# An antibody Fv against an eL8-family ribosomal protein

The target is a ribosomal protein eL8/eL30/eS12/Gadd45 domain-containing protein from Lactobacillales, possibly a single domain of it.

Target sequence: MSKYVKYLQLMGLAQRAGKLLSGTEGVMKALRSGQVRLVIAAEDLSESARRNLEAKCQQANVAFMQLATSEEISQALGKKRSVLALTDQGFAKSFLKSKGHTTMQ

Starting Fv, with heavy (HC) and light (LC) chains each numbered sequentially: VH: QVQLVQSGAEVKKPGASVKVSCKASGYDIEFLYIHWVRQAPGQGLEWIGEFFVFFGDTNYNEKFKSKATMTVDTSTNTAYMELSSLRSEDTAVYYCASGFIFGDGSGLAYWGQGTLVTVSS VL: DIQMTQSPSSLSASVGDRVTITCSASSSVKDLYWYQQKPGKAPKLLIYDTSNLASGVPSRFSGSGSGTDYTFTISSLQPEDIATYYCQQDDGDSYTFGQGTKVEIK

Here is the predicted structure of the unmutated complex.
């Protein structure tokens, strides 16, 4: 059972609300256009992919976090994904704010 | 459009407890942050705590951790705050207030009408 | 704990006057909100995230600031603006209100 169940449910909600972009290419494009409020990547992203993505987020002044596996994210979104972006400030704040579900480490 | 309707005024003796309700309508309460705020007569606003309903997380002002207990019943779309060991200093209007877990316009956009709790011997 | 200090605690001004209220934090804050409260009523959100007007709020209200110092302005005071105004900070852990500023018409 994933410790990220509530986060994965929130991802599904954001996608149904039209406030979530997914896929590395789409997220990179959205970062350049200033639409992105938060980038979330799977914990099992390769180190080089993580570093590249995090650097792009830093350049765009966009928050970055990792949670869950690519498989868990893919199941929540209904398609094969390891990277997503929130385009809505409220959803982004909600993901960042939930201490009880992000800091099990 | 969220509406928050609170329970009616209460008069209590010192040492008693009171439970104030806050019924949300217009949206599922799971989409809301629920805050509690008090205002003693002639005084300013004082934040008591926040309930992040979607995750079931509570965040209390340290001053109120031993005084207030916040709960939510999602099946009735209603938030509650229980105050224990009431003292005369707890006499105040108690508000519930909310914002969405999404969208612009963070902050407390929606407020209940307030519940007066009077503690007197 | 972040303490919020509003200045002044009260003021009296004429219709049409520019009114300025300040809010100072004991340490840097990220999110700042302004509320209006009329006697016997619940507070009403006017400004979120320092400078954004909430839905339906007249453009005579504005906010600015950063770090520890924030300003709320009514560009042309109207009779219906008689109220007490509160700032509130949100640092993710606490949601501290200022002590309030009572605004009256001369």
């Amino acid at each position: 059972m994933s410790k990220y169940v509530k986060y994965l449910q929130l991802m599904g909600l954001a996608q149904r609300a039209g406030k979530l972009l997914s896929g590395t290419e789409g997220v990179m494009k959205a970062l350049r256009s200033g639409q992105v409020r938060l980038v979330i990547a799977a914990e099992d992203l390769s180190e080089s992919a993580r570093r590249n993505l995090e650097a792009k987020c830093q350049q765009a002044n966009v928050a970055f976090m990792q949670l869950a596996t690519s498989e868990e994210i893919s199941q929540a979104l209904g398609k094969k994904r390891s990277v997503l972006a929130l385009t809505d400030q409220g959803f982004a704040k909600s993901f960042l704010k939930s201490k009880g579900h992000t800091t099990m480490q | 459009q969220v509406q928050l309707v609170q329970s009616g005024a209460e008069v209590k003796k010192p040492g008693a407890s009171v439970k104030v309700s806050c019924k949300a309508s217009g949206y599922d309460i799971e989409f809301l942050y629920i805050h509690w705020v008090r205002q003693a007569p002639g005084q300013g606003l004082e934040w008591i705590g926040e309930f992040f309903v979607f995750f079931g997380d509570t965040n209390y002002n340290e001053k109120f951790k031993s005084k207030a207990t916040m709960t939510v019943d999602t099946s009735t779309n209603t938030a509650y705050m229980e105050l224990s060991s009431l003292r005369s200093e707890d006499t105040a209007v108690y508000y519930c207030a909310s914002g969405f877990i999404f969208g612009d316009g963070s902050g407390l956009a929606y407020w209940g009408q307030g519940t007066l709790v009077t503690v007197s011997s | 704990d972040i303490q919020m200090t509003q200045s002044p605690s009260s003021l009296s001004a004429s219709v049409g006057d520019r009114v300025t209220i300040t809010c100072s934090a004991s340490s840097s804050v990220k999110d700042l909100y302004w509320y209006q409260q009329k006697p016997g009523k619940a507070p009403k959100l006017l400004i979120y995230d320092t400078s954004n007007l909430a839905s339906g709020v007249p453009s005579r209200f504005s906010g600015s600031g950063s770090g520890t110092d924030y300003t709320f302005t009514i560009s042309s005071l109207q009779p219906e603006d008689i109220a007490t105004y509160y700032c509130q900070q949100d640092d993710g852990d606490s949601y501290t209100f200022g002590q309030g500023t009572k605004v009256e018409i001369k």

All structures and effects on binding described here were computed, not measured.

## The third heavy-chain loop

HC Phe102→Glu + HC Asp104→Glu strengthened the modelled interaction, and this mutant replaced the starting design as the reference. Glu102 still lay against the target's Phe91, so that contact did not require an aromatic ring. Position 104 traded a faint touch on the target's Gln89 for one on Asp88, while HC Phe55 lost contact with target His101. These shifts do not explain the gain, although acidic side chains may suit so lysine-rich a target.

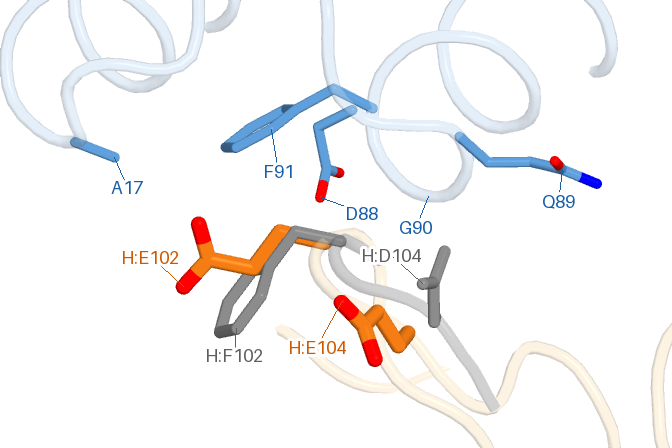
HC Phe102→Glu + HC Asp104→Glu beside target Asp88, Gln89, Gly90 and Phe91, with old side chains in gray, new ones in orange and target residues in blue. Only one of the repeated predictions is pictured each time, with dashes for its possible hydrogen bonds; the text goes by what most predictions agree on, which may be fewer bonds.

With HC Ser106→Thr + LC Lys30→Leu, the modelled interaction grew stronger again, and both substitutions were kept. Threonine only grazed the target's Lys93, as serine had, and neither residue at LC 30 made a lasting contact. Removing a positive charge facing a basic protein may have helped, but the two effects were not separated.

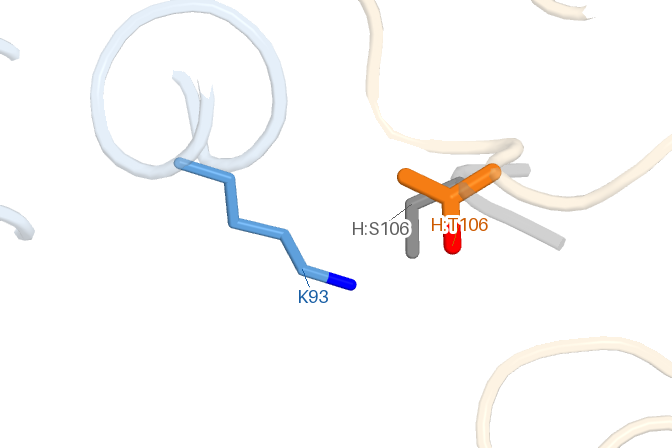
HC Ser106→Thr beside target Lys93.

## The heavy chain opposite Gln89 to Lys97

HC Tyr33→Asp + HC Phe52→Ile made the modelled interaction much weaker. In the reference, Tyr33 in CDR1 hydrogen-bonded to the target's Ser94 and lay against Lys97, while Phe52 in CDR2 also rested on Ser94. The mutant could not be placed reliably on the target. Two shorter side chains probably left this helix poorly covered.

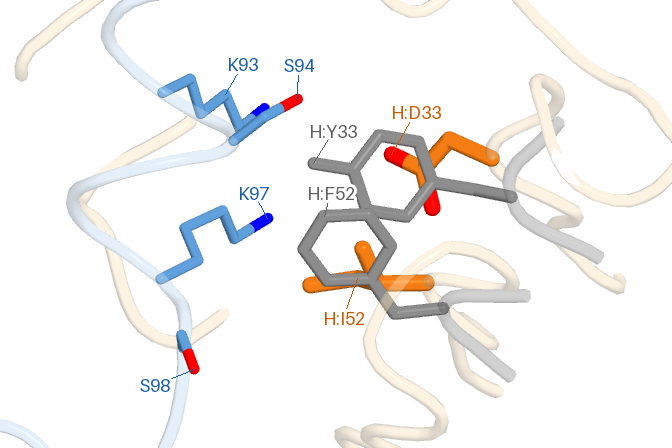
HC Tyr33→Asp + HC Phe52→Ile near target Lys93, Ser94, Lys97 and Ser98.

For HC Glu104→Trp + LC Leu30→Lys, the modelled interaction was far weaker. As modelled in the current reference, Glu104 formed a salt bridge with the target's Arg37 and a hydrogen bond to the backbone of Gln89, despite the like charge of target Asp88 nearby. LC Leu30 had no regular partner. The mutant's binding mode was uncertain, but a bulky, neutral indole cannot form that salt bridge, and the restored lysine may have added to the cost.

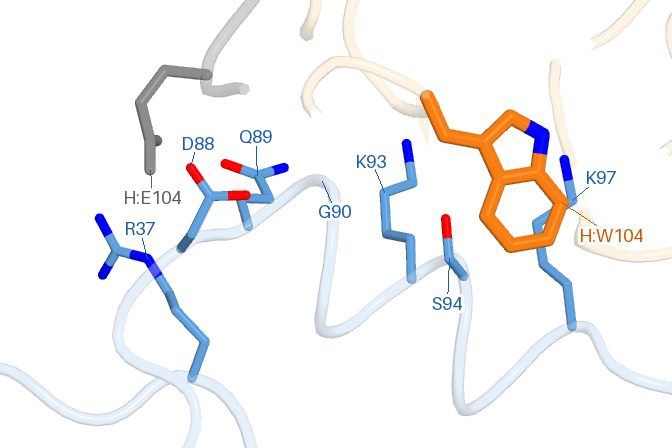
HC Glu104→Trp, laid onto the reference pose, near target Arg37, Asp88, Gln89 and Gly90.

HC Tyr33→Met + HC Ile101→Asn weakened the modelled interaction sharply, leaving no dependable model of the complex. Both original residues had hydrogen-bonded to the target's Ser94, Ile101 through its backbone. Asparagine retains that backbone, though it might alter the loop's packing, whereas methionine lacks both the ring and the hydroxyl of tyrosine.

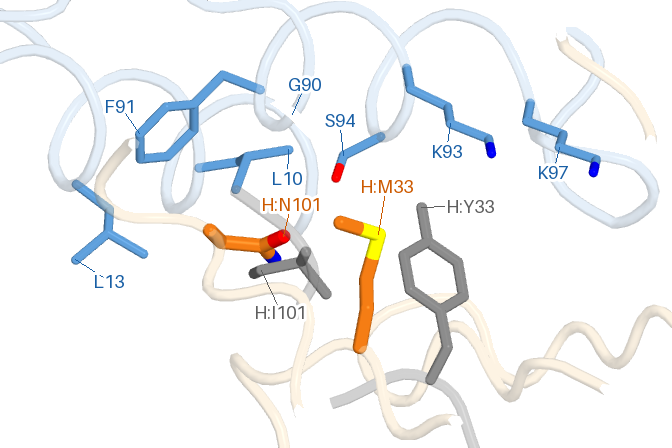
HC Tyr33→Met + HC Ile101→Asn near target Leu10, Leu13, Phe91, Ser94 and Lys97.

The single substitution HC Tyr33→His also left the modelled interaction much weaker, with the Fv's position unresolved. This isolated the importance of Tyr33. Histidine is aromatic and can hydrogen-bond, but it is shorter and more polar, and probably could not reach the target's Ser94 while covering Lys97.

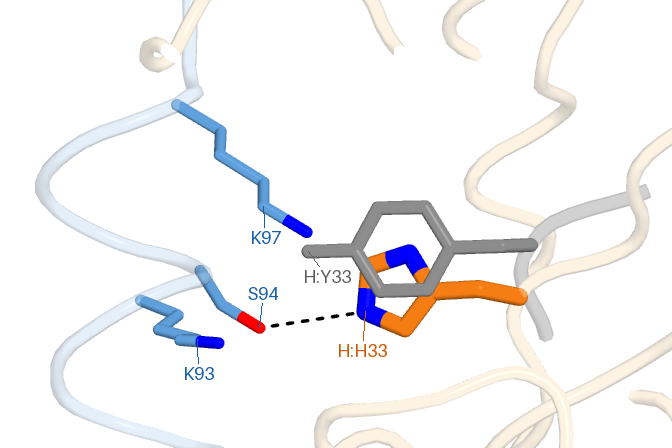
HC Tyr33→His near target Lys93, Ser94 and Lys97.

HC Tyr33→Trp + LC Asp31→Arg greatly weakened the modelled interaction and gave no trustworthy arrangement of the partners. Tryptophan offered a larger ring but lacked the hydroxyl suited to the target's Ser94. LC Asp31 had formed a salt bridge with target Lys93, which arginine would be expected to repel. Either change could have been responsible, although every mutant lacking HC Tyr33 had fared similarly.

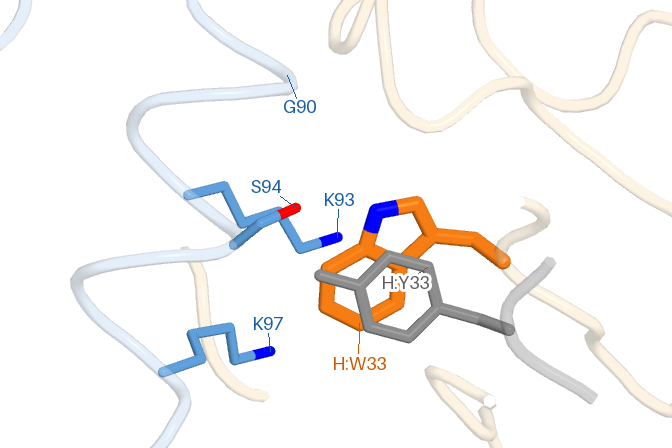
HC Tyr33→Trp near target Gly90, Lys93, Ser94 and Lys97.

## Around Lys93 and the target's N-terminal helix

LC Asp49→Tyr + LC Asp90→Asn left the modelled interaction essentially unchanged, and the reference stood. Asp49 in CDR2 had only brushed the target's Gln89, whereas tyrosine lay against both Gln89 and Lys93, and HC Phe52 gained contact with target Lys97. However, neutralizing LC Asp90 removed its salt bridge to Lys93, and HC Glu104 lost its contacts, including the bridge to target Arg37. New packing and lost polar bonds may have cancelled.

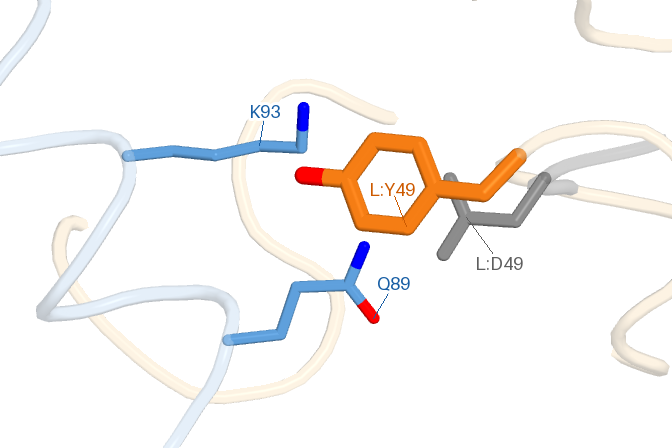
LC Asp49→Tyr beside target Gln89 and Lys93.

After HC Phe54→Asn, the modelled interaction became far weaker. This CDR2 phenylalanine had covered Lys6, Gln9 and Leu10 on the target's N-terminal helix, and without it no binding geometry could be assigned with confidence. A small polar amide is presumably a poor match for a leucine and the hydrocarbon stems of its neighbours.

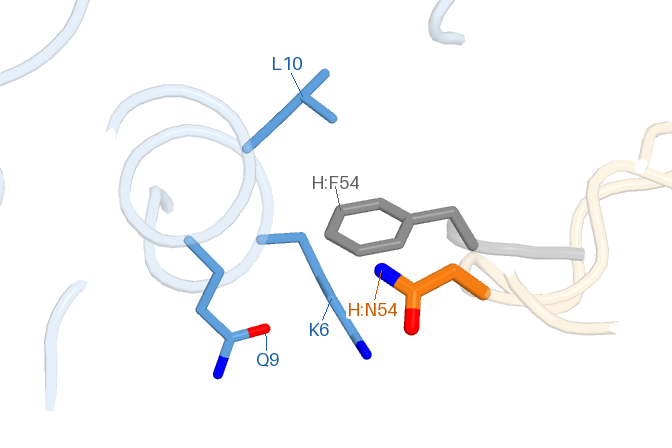
HC Phe54→Asn, laid onto the reference pose, near target Lys6, Gln9 and Leu10.

LC Gly92→Leu produced a stronger modelled interaction and was carried forward. Glycine at this CDR3 position had made no consistent contact. Leucine reached the target's Lys93, Leu96 and Lys97, and LC Leu30 now settled against Lys93 as well. Lysine is nonpolar for most of its length, so two lysine stems and a leucine can form a hydrophobic patch, which the new side chain apparently filled.

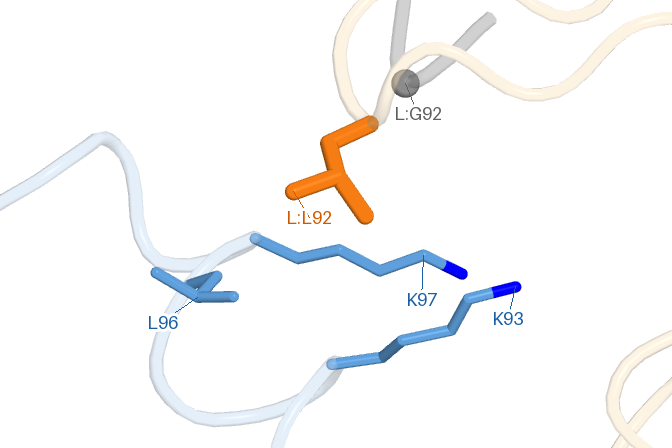
LC Gly92→Leu beside target Lys93, Leu96 and Lys97.

The modelled interaction became stronger with LC Asp31→Tyr + LC Thr50→Ala, and this mutant became the reference. Asp31 in CDR1 gave up a hydrogen bond to the target's Gln89 and its salt bridge to Lys93, and tyrosine lay across both residues instead. HC Thr106 gained packing against Gln89, while LC Leu30 lost its contact with Lys93. Neither residue at LC 50 steadily engaged the target, so the ring is the likelier source of the gain, though it was not tested alone.

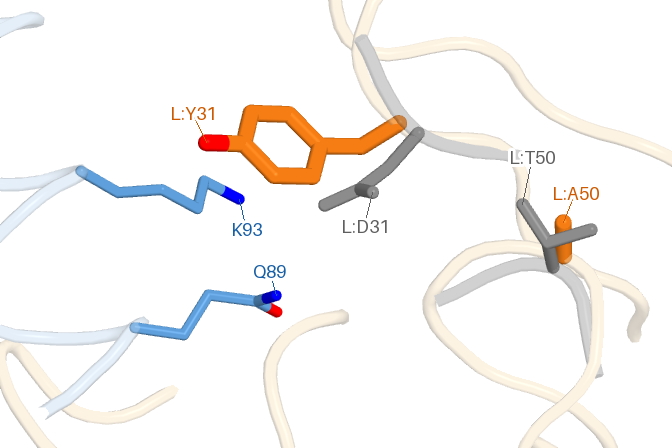
LC Asp31→Tyr + LC Thr50→Ala with target Gln89 and Lys93.

## Aromatic side chains facing Ser98, Lys93 and Tyr7

HC Phe52→Asp + HC Phe100→Arg weakened the modelled interaction. Phe52 had rested on the target's Ser94 and Ser98, but aspartate merely skimmed Lys97 and Ser98, forming no salt bridge. HC 100 had no stable target contact before or after. LC Asp49 gained packing on target Gln89, but HC Phe54 lost target Gln9, and HC Glu102 lost a salt bridge it made with target Lys19 in the reference.

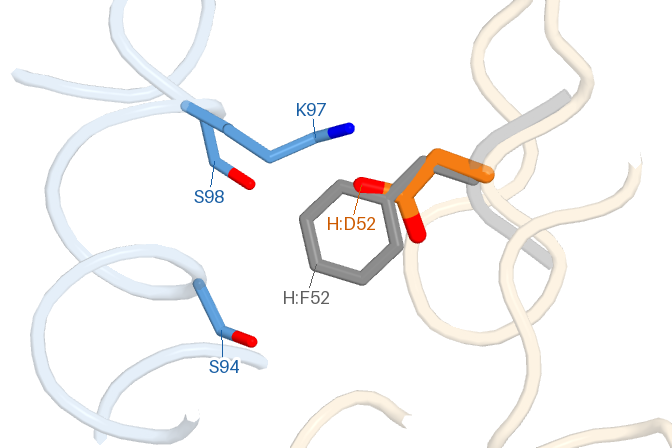
HC Phe52→Asp near target Ser94, Lys97 and Ser98.

On its own, HC Phe52→Asp made the modelled interaction much weaker. Aspartate kept only a glancing contact with the target's Ser98, the Fv shifted, and the contacts with target Gln9 and Lys19 were again lost. The ring therefore seemed to help seat the whole Fv. By comparison, HC Arg100 appeared to have softened the loss in the preceding mutant, for reasons the contacts do not settle.

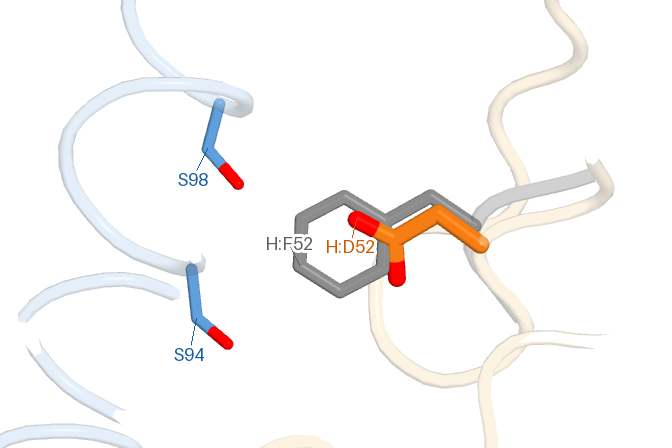
HC Phe52→Asp near target Ser94 and Ser98.

LC Tyr33→Phe made no appreciable difference to the modelled interaction and was not kept. Removing the hydroxyl abolished a hydrogen bond to the target's Lys93, and phenylalanine found no replacement contact. That bond evidently contributed little, perhaps because LC Asp90 still paired with the lysine's charge.

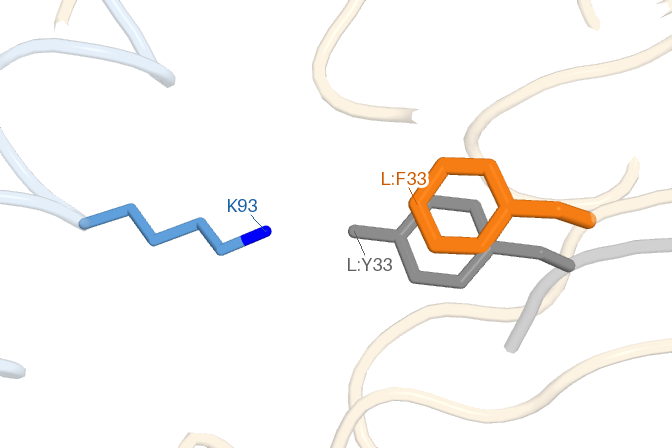
LC Tyr33→Phe beside target Lys93.

With HC Phe55→Asn + LC Tyr95→Gln, the modelled interaction was weaker. Phe55 had spanned the target's Lys6, Tyr7 and Ser98, of which asparagine retained only Lys6, and HC Phe54 lost contact with target Leu13. LC Tyr95 had touched target Lys93 and Lys97 lightly, and glutamine grazed only Lys97. The larger loss of packing at HC 55 makes it the more probable cause.

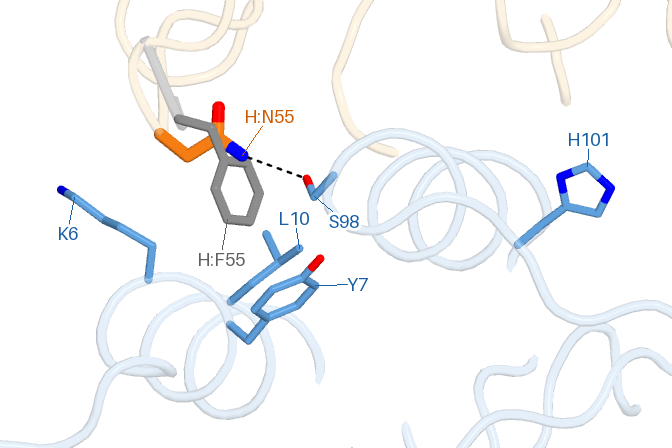
HC Phe55→Asn near target Lys6, Tyr7, Leu10, Ser98 and His101.

## The assembled interface

The best design carried HC Phe102→Glu + HC Asp104→Glu + HC Ser106→Thr + LC Lys30→Leu + LC Asp31→Tyr + LC Thr50→Ala + LC Gly92→Leu. Its modelled interaction was far stronger than that of the starting Fv, and its interface was predicted with moderate confidence.

Final sequence: VH: QVQLVQSGAEVKKPGASVKVSCKASGYDIEFLYIHWVRQAPGQGLEWIGEFFVFFGDTNYNEKFKSKATMTVDTSTNTAYMELSSLRSEDTAVYYCASGFIEGEGTGLAYWGQGTLVTVSS VL: DIQMTQSPSSLSASVGDRVTITCSASSSVLYLYWYQQKPGKAPKLLIYDASNLASGVPSRFSGSGSGTDYTFTISSLQPEDIATYYCQQDDLDSYTFGQGTKVEIK

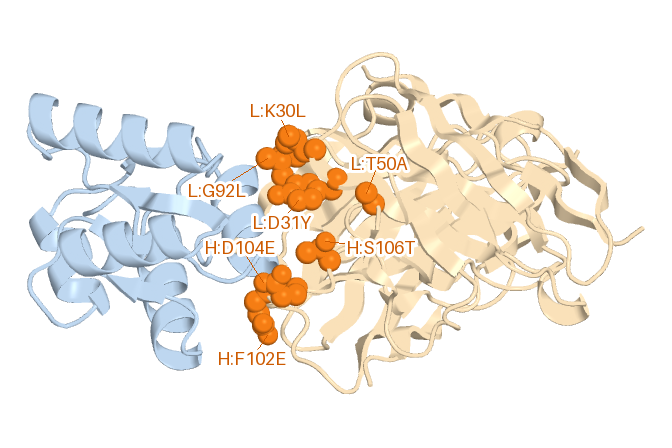
The final complex, with the target in pale blue, the Fv in pale orange and side chains that differ from the start as orange spheres.

The predictions favor an aromatic heavy-chain core: Tyr33 against the target's Ser94 and Lys97, Phe52 over Ser94 and Ser98, and Phe54 on the helix from Lys6 to Leu13, probably supported by Phe55 on Tyr7. From the light chain, they favor nonpolar bulk along the lysine stems, with Leu92 on target Lys93, Leu96 and Lys97 and, less certainly, Tyr31 across Gln89 and Lys93.

Acidic residues accompany this packing. HC Glu102 and Glu104 paired with target Lys19 and Arg37, and LC Asp90 with Lys93, although none was tested singly. The hydroxyl of LC Tyr33 appeared dispensable. The predictions argue against replacing HC Tyr33, against small polar or acidic residues in place of the HC CDR2 rings and, more tentatively, against a bulky neutral residue at HC 104 or positive charge at LC 30 and 31.